Side-chain changes in a nanobody designed against ribosomal protein bS16

The target was the bacterial small ribosomal subunit protein bS16.

Target sequence: MPTRIRLRRTGRKGQGYFRIVVADQEMARDGRVVATLGHYDPRAKPAVIDVDADKARAWLSQGARPTDTVRSLLRQAGVLKGGAGGPAAPAASPAPPPE

Starting nanobody, numbered sequentially along the chain: QWQLVESGGGLVQAGGSLRLSCTASGRSISNYLMGWYRQTAGNEREWVAFIFASGGANYADSVKGRFTISRDNAKNTVYLQMNSLKPEDTAVYYCARIGFSEDTDRPEYYWGQGTPVTVSS

In silico complex, binder last:
């Protein structure tokens, strides 16, 4: 199953808090979340990016694909280096099926 | 109960260097975003630097090239090496651990007590 790493808005509409989640790409935007990797607050001064780097790298190595916004956040947080590699091909044991 | 304790501040002449330390007790910092902020009298706290759990770092433009944030997870400590200090760097420096509440998904800041730095001209 293709999986995405994407932002999921939390809190009331317009408050701008997000979780960084791994989700099944085939489902709607509010589809099943397989894992939570961190949080993002774009309204903090400066914006706060909080990512579990080891967990994020594990999902990336298993073929999870970040959205463009999440890719930028992961680079800022030092999880990804520049974009030379792109999404990794599956080279290790595959990710477990969605919970 | 856990705490952040800053140390290493003091008086230094312009052009000098100081190294600040921030040691956590009670909990590991190894998986947390850590930061340094500073505050002058009558002003809001100003962000100085972040160090991510990955080891990556970001800096305010006013300190880039002069300040270096680092972490030693074995000692549960974050450092701020401040070189080429200027009188405008005079402030109380605060260490912070930044996390998110499971209940509200909002950021939570845990602050140290602060360590004063004075840079004389």
């Amino acid at each position: 199953m293709p999986t995405r790493i994407r932002l999921r808005r939390t809190g009331r509409k317009g408050q701008g808090y997000f979780r960084i989640v791994v989700a099944d790409q085939e489902m709607a935007r509010d589809g099943r979340v397989v894992a939570t990797l961190g949080h993002y607050d774009p309204r903090a001064k400066p914006a706060v990016i909080d990512v579990d780097a080891d967990k994020a790298r594990a999902w990336l190595s298993q073929g999870a694909r970040p959205t463009d916004t999440v890719r930028s956040l992961l680079r800022q947080a030092g999880v990804l280096k520049g974009g030379a590699g792109g999404p990794a091909a599956p080279a290790a044991s595959p990710a477990p099926p969605p919970e | 109960q856990w705490q952040l304790v800053e140390s290493g501040g003091g008086l230094v002449q312009a052009g000098g260097s100081l190294r600040l330390s921030c040691t956590a007790s009670g909990r590991s910092i190894s998986n947390y975003l850590m930061g340094w902020y500073r505050q002058t009298a009558g002003n809001e706290r100003e962000w100085v630097a972040f160090i991510f759990a990955s080891g990556g770092a970001n800096y305010a433009d006013s300190v880039k090239g002069r300040f270096t944030i680092s972490r030693d997870n074995a000692k549960n400590t974050v450092y701020l090496q401040m070189n080429s200090l200027k009188p405008e760097d005079t402030a109380v420096y605060y260490c912070a651990r930044i996390g998110f509440s499971e209940d509200t998904d909002r950021p939570e800041y845990y602050w140290g007590q602060g360590t004063p730095v004075t840079v004389s001209s």

Every structure and every effect on binding described here was predicted by computation rather than measured.

(1) The first design made the change Ile98Leu in CDR3 of the starting binder, which had no reliable pose from which to read contacts. With leucine introduced, predicted affinity rose sharply. Leu98 only grazed target Val48 and Asp50, too little to explain the gain, although removing a branch next to the backbone may have helped the loop settle. This design became the incumbent.

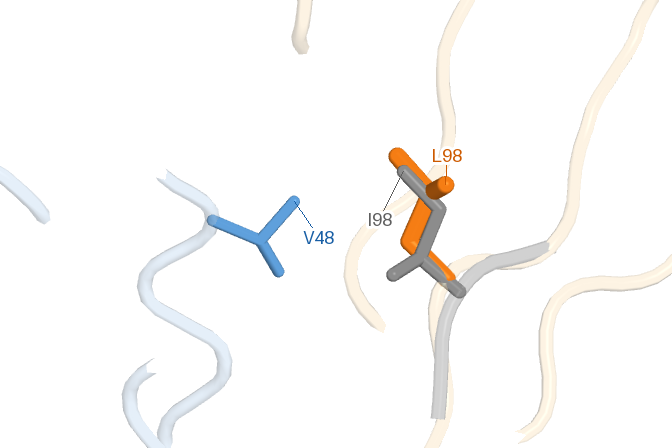
Ile98Leu beside target Val48, with the old side chain in gray, the new one in orange and the target in blue. These views use one predicted model apiece and draw its polar contacts as dashes; the description keeps to bonds found in a majority of the models.

(2) Glu102Asn and Asp105Glu were made together in CDR3, where Glu102 had brushed target Arg19 and Thr36, and Asp105 had rested on target Thr10. The net result was much poorer predicted binding, and the incumbent stood. The binder could no longer be placed reliably. Losing a negative charge near target Arg19 or lengthening the side chain beside Thr10 could each have been responsible.

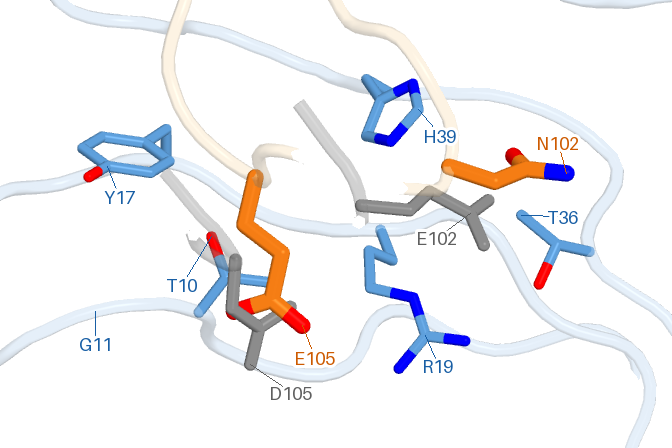
Glu102Asn and Asp105Glu, with target Thr10, Arg19 and Thr36.

(3) Ser54Tyr replaced a CDR2 serine that hydrogen-bonded to the backbone of target Ala77 and lay against Gly78. The outcome was a large loss of predicted binding, and serine was retained. No dependable pose emerged. A short side chain can bring its hydroxyl right up to a backbone, whereas tyrosine probably could neither fit there nor reproduce the bond.

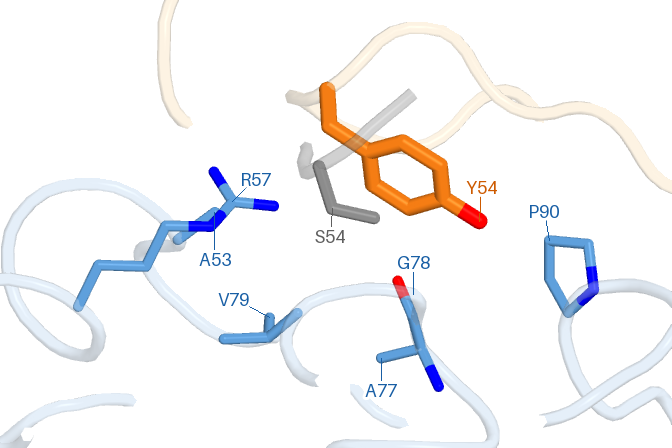
Ser54Tyr, with target Ala77, Gly78 and Val79.

(4) This design combined Leu33Pro in CDR1 with Phe100Leu in CDR3. Leu33 had packed against target Val48 and Asp50, bonding to the latter through its backbone, while Phe100 had leaned on target His39. With the pair introduced, predicted affinity fell steeply, and neither change was kept. The complex had no convincing arrangement. Proline lacks a backbone amide hydrogen and leucine lacks an aromatic face, so either might have removed a useful interaction.

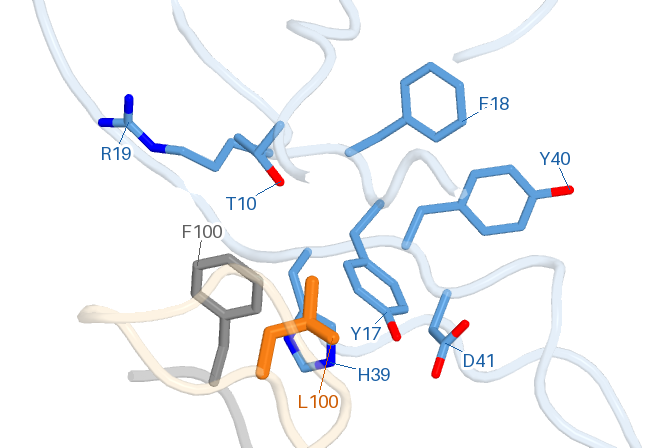
Phe100Leu, with target Tyr17, His39 and Asp41.

(5) Gly56Ser in CDR2 and Arg106Leu in CDR3 altered two residues that had no lasting contact with the target. On balance, predicted binding improved, and both changes entered the incumbent. Leu106 packed against target Tyr17, Ser56 lightly touched target Ala77 and Gly78, and binder Asp105 gained packing against target Arg19. A nonpolar side chain meeting an aromatic ring offered a plausible explanation, but the two changes were not tested apart.

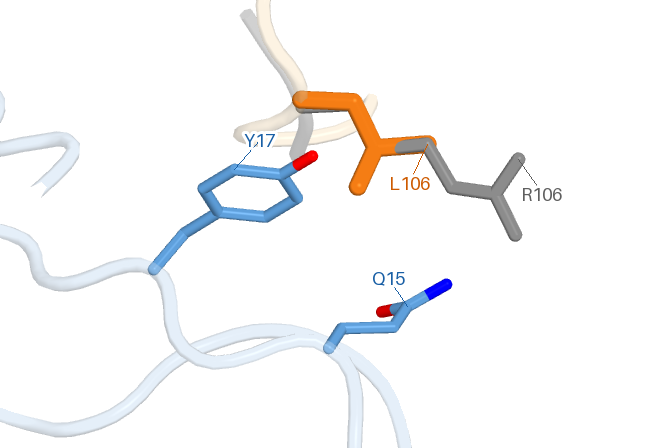
Arg106Leu, with target Gln15 and Tyr17.

(6) Phe100Trp enlarged a CDR3 ring that, in the incumbent, lay against target Tyr17, His39 and Asp41. The result was a severe loss of computed binding, so phenylalanine stayed. No trustworthy pose remained, suggesting that the fused rings of tryptophan were too broad for this part of the target's strands.

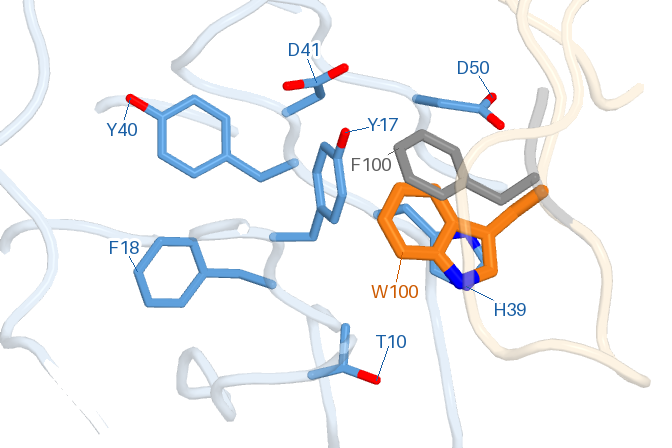
Phe100Trp among target Tyr17, His39 and Asp41.

(7) Tyr32Glu in CDR1 was paired with Ser56Asn in CDR2. Tyr32 had only skimmed target Asp50, as Ser56 had target Ala77 and Gly78. With these changes in place, predicted affinity dropped greatly, and the incumbent was unchanged. The binder's placement became uncertain. Glutamate may have been repelled by target Asp50, or asparagine may have crowded the target's backbone near Gly78.

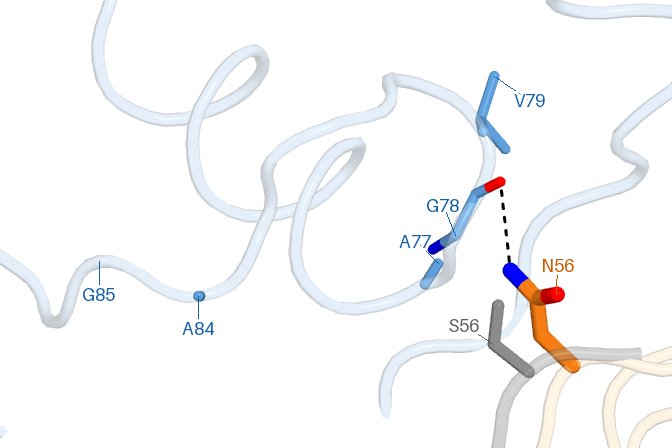
Ser56Asn, with target Ala77, Gly78 and Val79.

(8) Tyr32Trp and Phe52Trp replaced the CDR1 tyrosine that grazed target Asp50 and a CDR2 phenylalanine that sat against target Gln76 and Ala77. The overall prediction was poorer binding, and the pair was set aside. Trp32 nevertheless packed against target Asp50, while Trp52 kept both helix contacts and added a hydrogen bond to the backbone of target Ile49. These contacts did not explain the decline, though accommodating larger rings may have carried a cost.

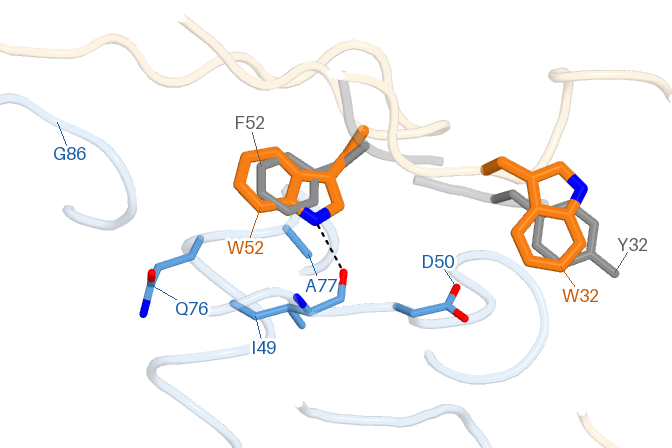
Tyr32Trp and Phe52Trp, with target Ile49, Asp50, Gln76 and Ala77.

(9) Phe52Asp put a short acidic side chain in place of the same CDR2 ring that met target Gln76 and Ala77. Its outcome was a large predicted loss of binding, and it was discarded. No credible complex was obtained. Aspartate probably gave up nonpolar packing on the helix while placing a charge where it had no partner.

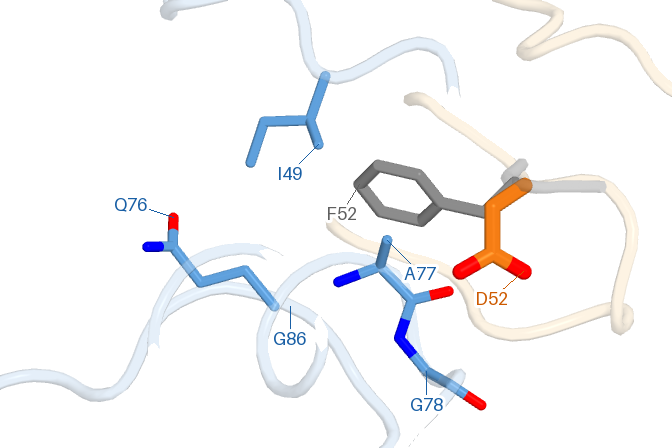
Phe52Asp, with target Ile49, Gln76 and Ala77.

(10) Ala57Thr in CDR2 accompanied Phe100Leu in CDR3. Ala57 had made no consistent contact, whereas Phe100 had touched target Tyr17, His39 and Asp41. With both introduced, modelled affinity fell far below that of the incumbent, which remained. The pose was unresolved. Both designs containing Leu100 had now fared badly, hinting at a need for an aromatic ring, although each carried a second change.

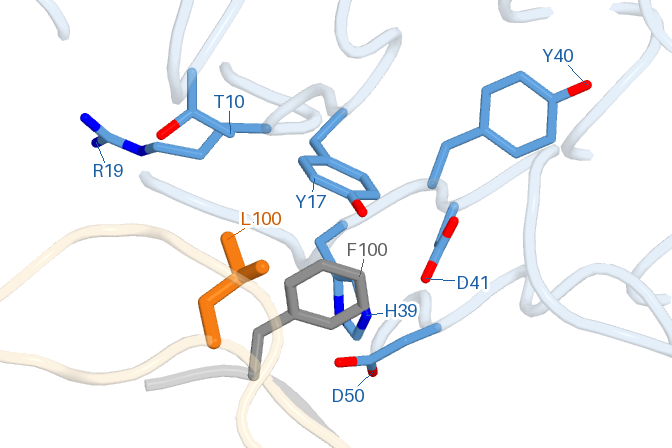
Phe100Leu near target Tyr17, His39, Tyr40 and Asp41.

(11) Ala53Tyr enlarged a CDR2 residue that had made glancing contact with Val51 and Ala53 of the target. The verdict was weaker predicted binding, and alanine was kept. The tyrosine packed against target Asp52 and Ala53 and hydrogen-bonded to target Asp54, while binder Phe100 gained contact with target Tyr40. The added contacts left the decline unexplained, showing that a more extensive interface need not be predicted to bind better.

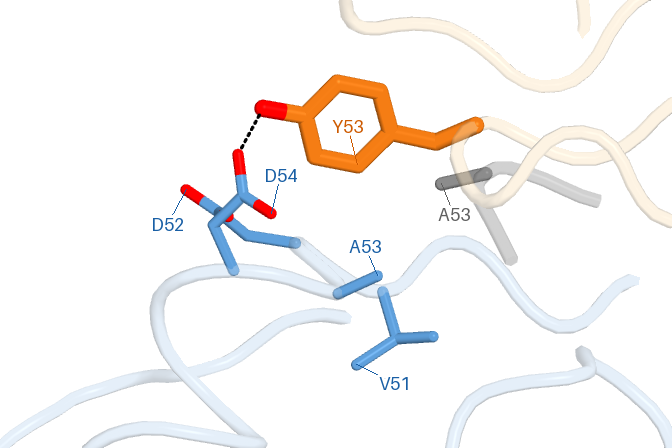
Binder change Ala53Tyr, with target Val51, Asp52, Ala53 and Asp54.

(12) Leu98Phe and Phe100Tyr were combined in CDR3. Leu98 had rested on target Val48, and Phe100 on target Tyr17, His39 and Asp41. The outcome was a gain in predicted binding, making this design the incumbent. The pose shifted, with Phe98 against target Val48 and Tyr100 against target His39. Binder Tyr109 gained packing and a hydrogen bond to that histidine, while binder Asp105 lost both, along with its packing on target Arg19. Binder Leu33 also gained packing on target Asp50. The benefit may have come from this rearrangement, and could not be assigned to either change alone.

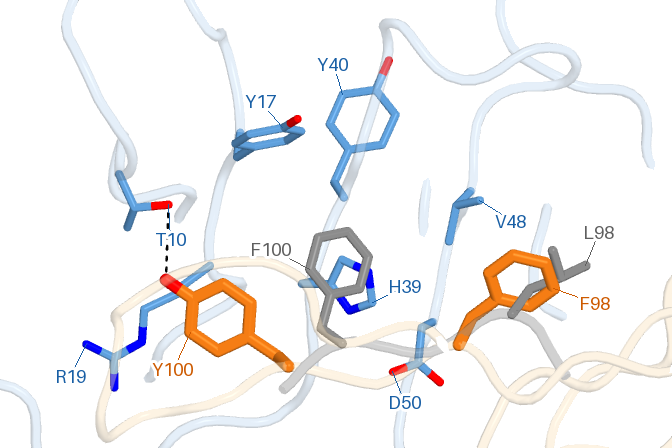
Leu98Phe and Phe100Tyr, with target Tyr17, His39, Val48 and Asp50.

(13) Asn31Tyr in CDR1 came with Gly99His in CDR3. Asn31 had lain against target Asp52, and Gly99 had just reached target His39 and Asp50. With the two introduced, predicted affinity fell, and neither was carried forward. Tyr31 still met target Asp52 and His99 brushed target His39, but binder Asp105 lost the salt bridge it made with target Arg19 in the incumbent. Replacing a flexible glycine may have reshaped CDR3, though Tyr31 could also have contributed.

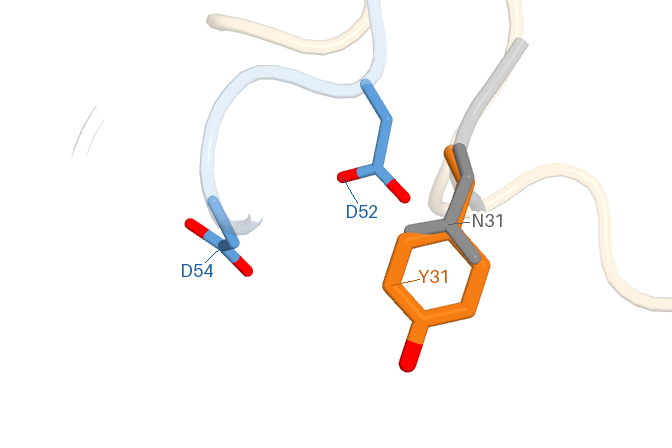
Asn31Tyr, with target Asp52 and Asp54.

(14) Asp105Ser and Pro107Arg both lay in CDR3. Besides its salt bridge with target Arg19, Asp105 had packed against target Thr10 and bonded to it through the backbone, while Pro107 had nestled against target Tyr17 and His39. Taken together, the changes gave far poorer predicted binding and were dropped. No reliable pose was found. Removing an acid and adding a base near target Arg19 was probably unfavorable, and losing proline may also have loosened the loop.

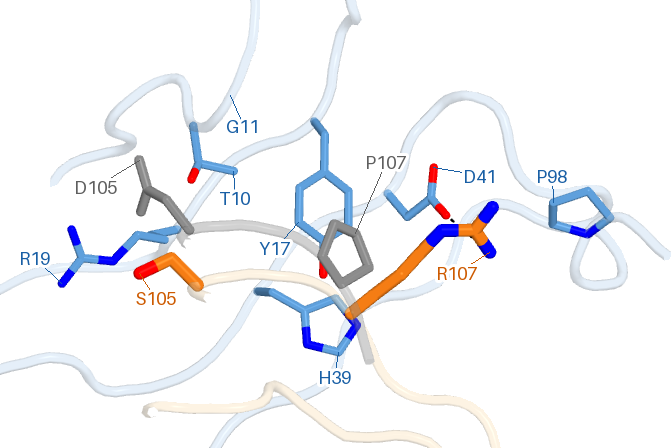
Asp105Ser and Pro107Arg, with target Thr10, Tyr17, Arg19 and His39.

(15) Tyr32Gly and Leu33Val shortened neighboring CDR1 residues. Tyr32 had grazed target Asp50, while Leu33 had packed against target Val48 and Asp50 and made a backbone hydrogen bond to the latter. The result was a loss of computed binding, and the incumbent held. Gly32 and Val33 preserved the Asp50 contacts, but valine no longer reached target Val48, and binder Tyr109 lost its hold on target His39 and Val48. These losses apparently outweighed a new salt bridge from binder Arg97 to target Asp50 and new packing of binder Leu106 against target Gly11.

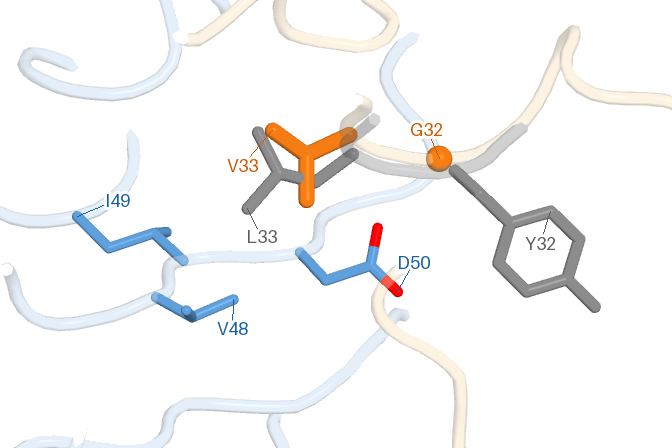
Tyr32Gly and Leu33Val, with target Val48, Ile49 and Asp50.

(16) Asn31Lys and Phe52Leu changed the CDR1 residue touching target Asp52 and the CDR2 ring that now lay against target Ile49 and Ala77. With these introduced, predicted affinity fell sharply, and the design was set aside. In a shifted pose, Lys31 found no steady partner and Leu52 kept only target Ala77. Binder Leu33 lost its Val48 contact and its bond to Asp50, and binder Ser54 its bond to Ala77. Framework Arg45 and Trp47 met Pro96 and Pro90, respectively, in the target's tail. The ring may have helped hold the binder in position, but its removal was not separated from the lysine's effect.

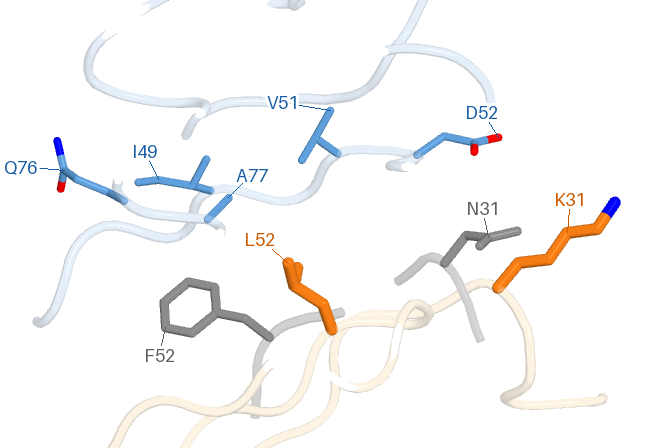
Asn31Lys and Phe52Leu, with target Ile49, Asp52 and Ala77.

(17) Asn31Lys, beside target Asp52, was also combined with Tyr109Val in CDR3. Tyr109 had hydrogen-bonded to target His39 and Asp41 and packed against His39 and Val48. The net effect was much weaker predicted binding, leaving the incumbent in place. The binder had no well-defined pose. Valine lacks the reach and hydroxyl of tyrosine, which probably mattered, although Lys31 had now appeared in two poor designs and may have shared responsibility.

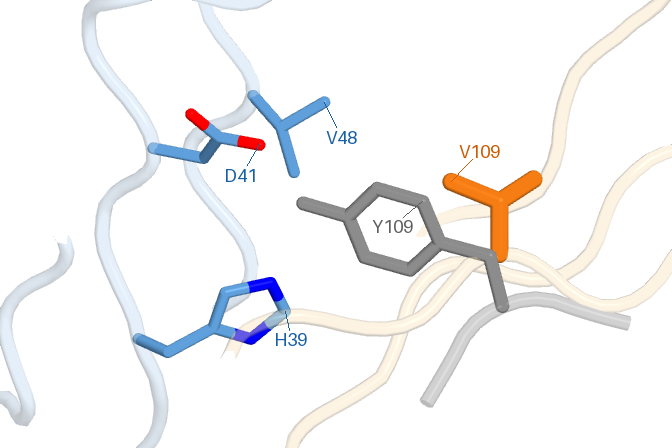
Tyr109Val, with target His39, Asp41 and Val48.

The best design overall was the twelfth, which differed from the start by Gly56Ser, Ile98Phe, Phe100Tyr and Arg106Leu. Its predicted binding was far better than that of the start, and its interface was modelled with moderate confidence.

Final sequence: QWQLVESGGGLVQAGGSLRLSCTASGRSISNYLMGWYRQTAGNEREWVAFIFASGSANYADSVKGRFTISRDNAKNTVYLQMNSLKPEDTAVYYCARFGYSEDTDLPEYYWGQGTPVTVSS

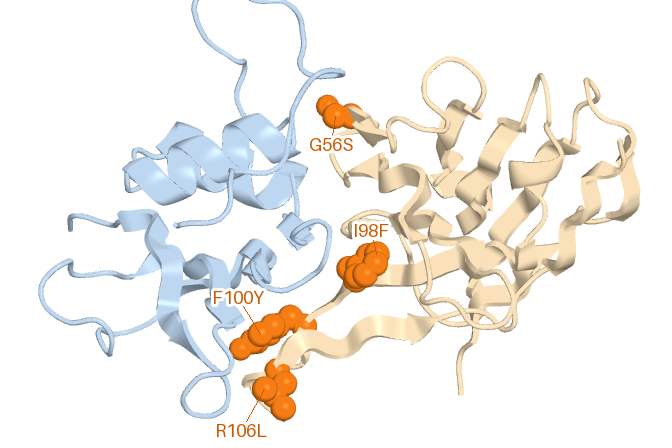
The whole final complex, with the target in pale blue, the binder in pale orange and the side chains that differ from the start as orange spheres.

Against this target, the predictions favored a CDR3 that laid aromatic and nonpolar side chains across the strands. Binder Phe98 covered target Val48, Tyr100 met target His39, and Leu106 and Pro107 rested on target Tyr17. Binder Tyr109 combined ring packing with hydrogen bonds to target His39 and Asp41, and a short acid at binder position 105 engaged target Thr10 and Arg19.

Elsewhere in the binder, they favored a leucine at 33 that reached target Val48 while its backbone bonded to Asp50, a modest polar residue at 31 beside target Asp52, phenylalanine at 52 against target Ile49 and Ala77, and a small hydrogen-bonding residue at 54. Binder Trp47 and Phe50, which were never varied, added aromatic packing on target Pro46.

The clearest things to avoid, each isolated by a single change, were isoleucine at binder position 98, tryptophan at 100, aspartate at 52 and tyrosine at 53 or 54. Paired changes also argued, less specifically, against leucine at 100, lysine at 31 and replacing Leu33, Asp105, Pro107 or Tyr109. Throughout, the predictions appeared to reward side chains of fitting size and shape more than added contact alone.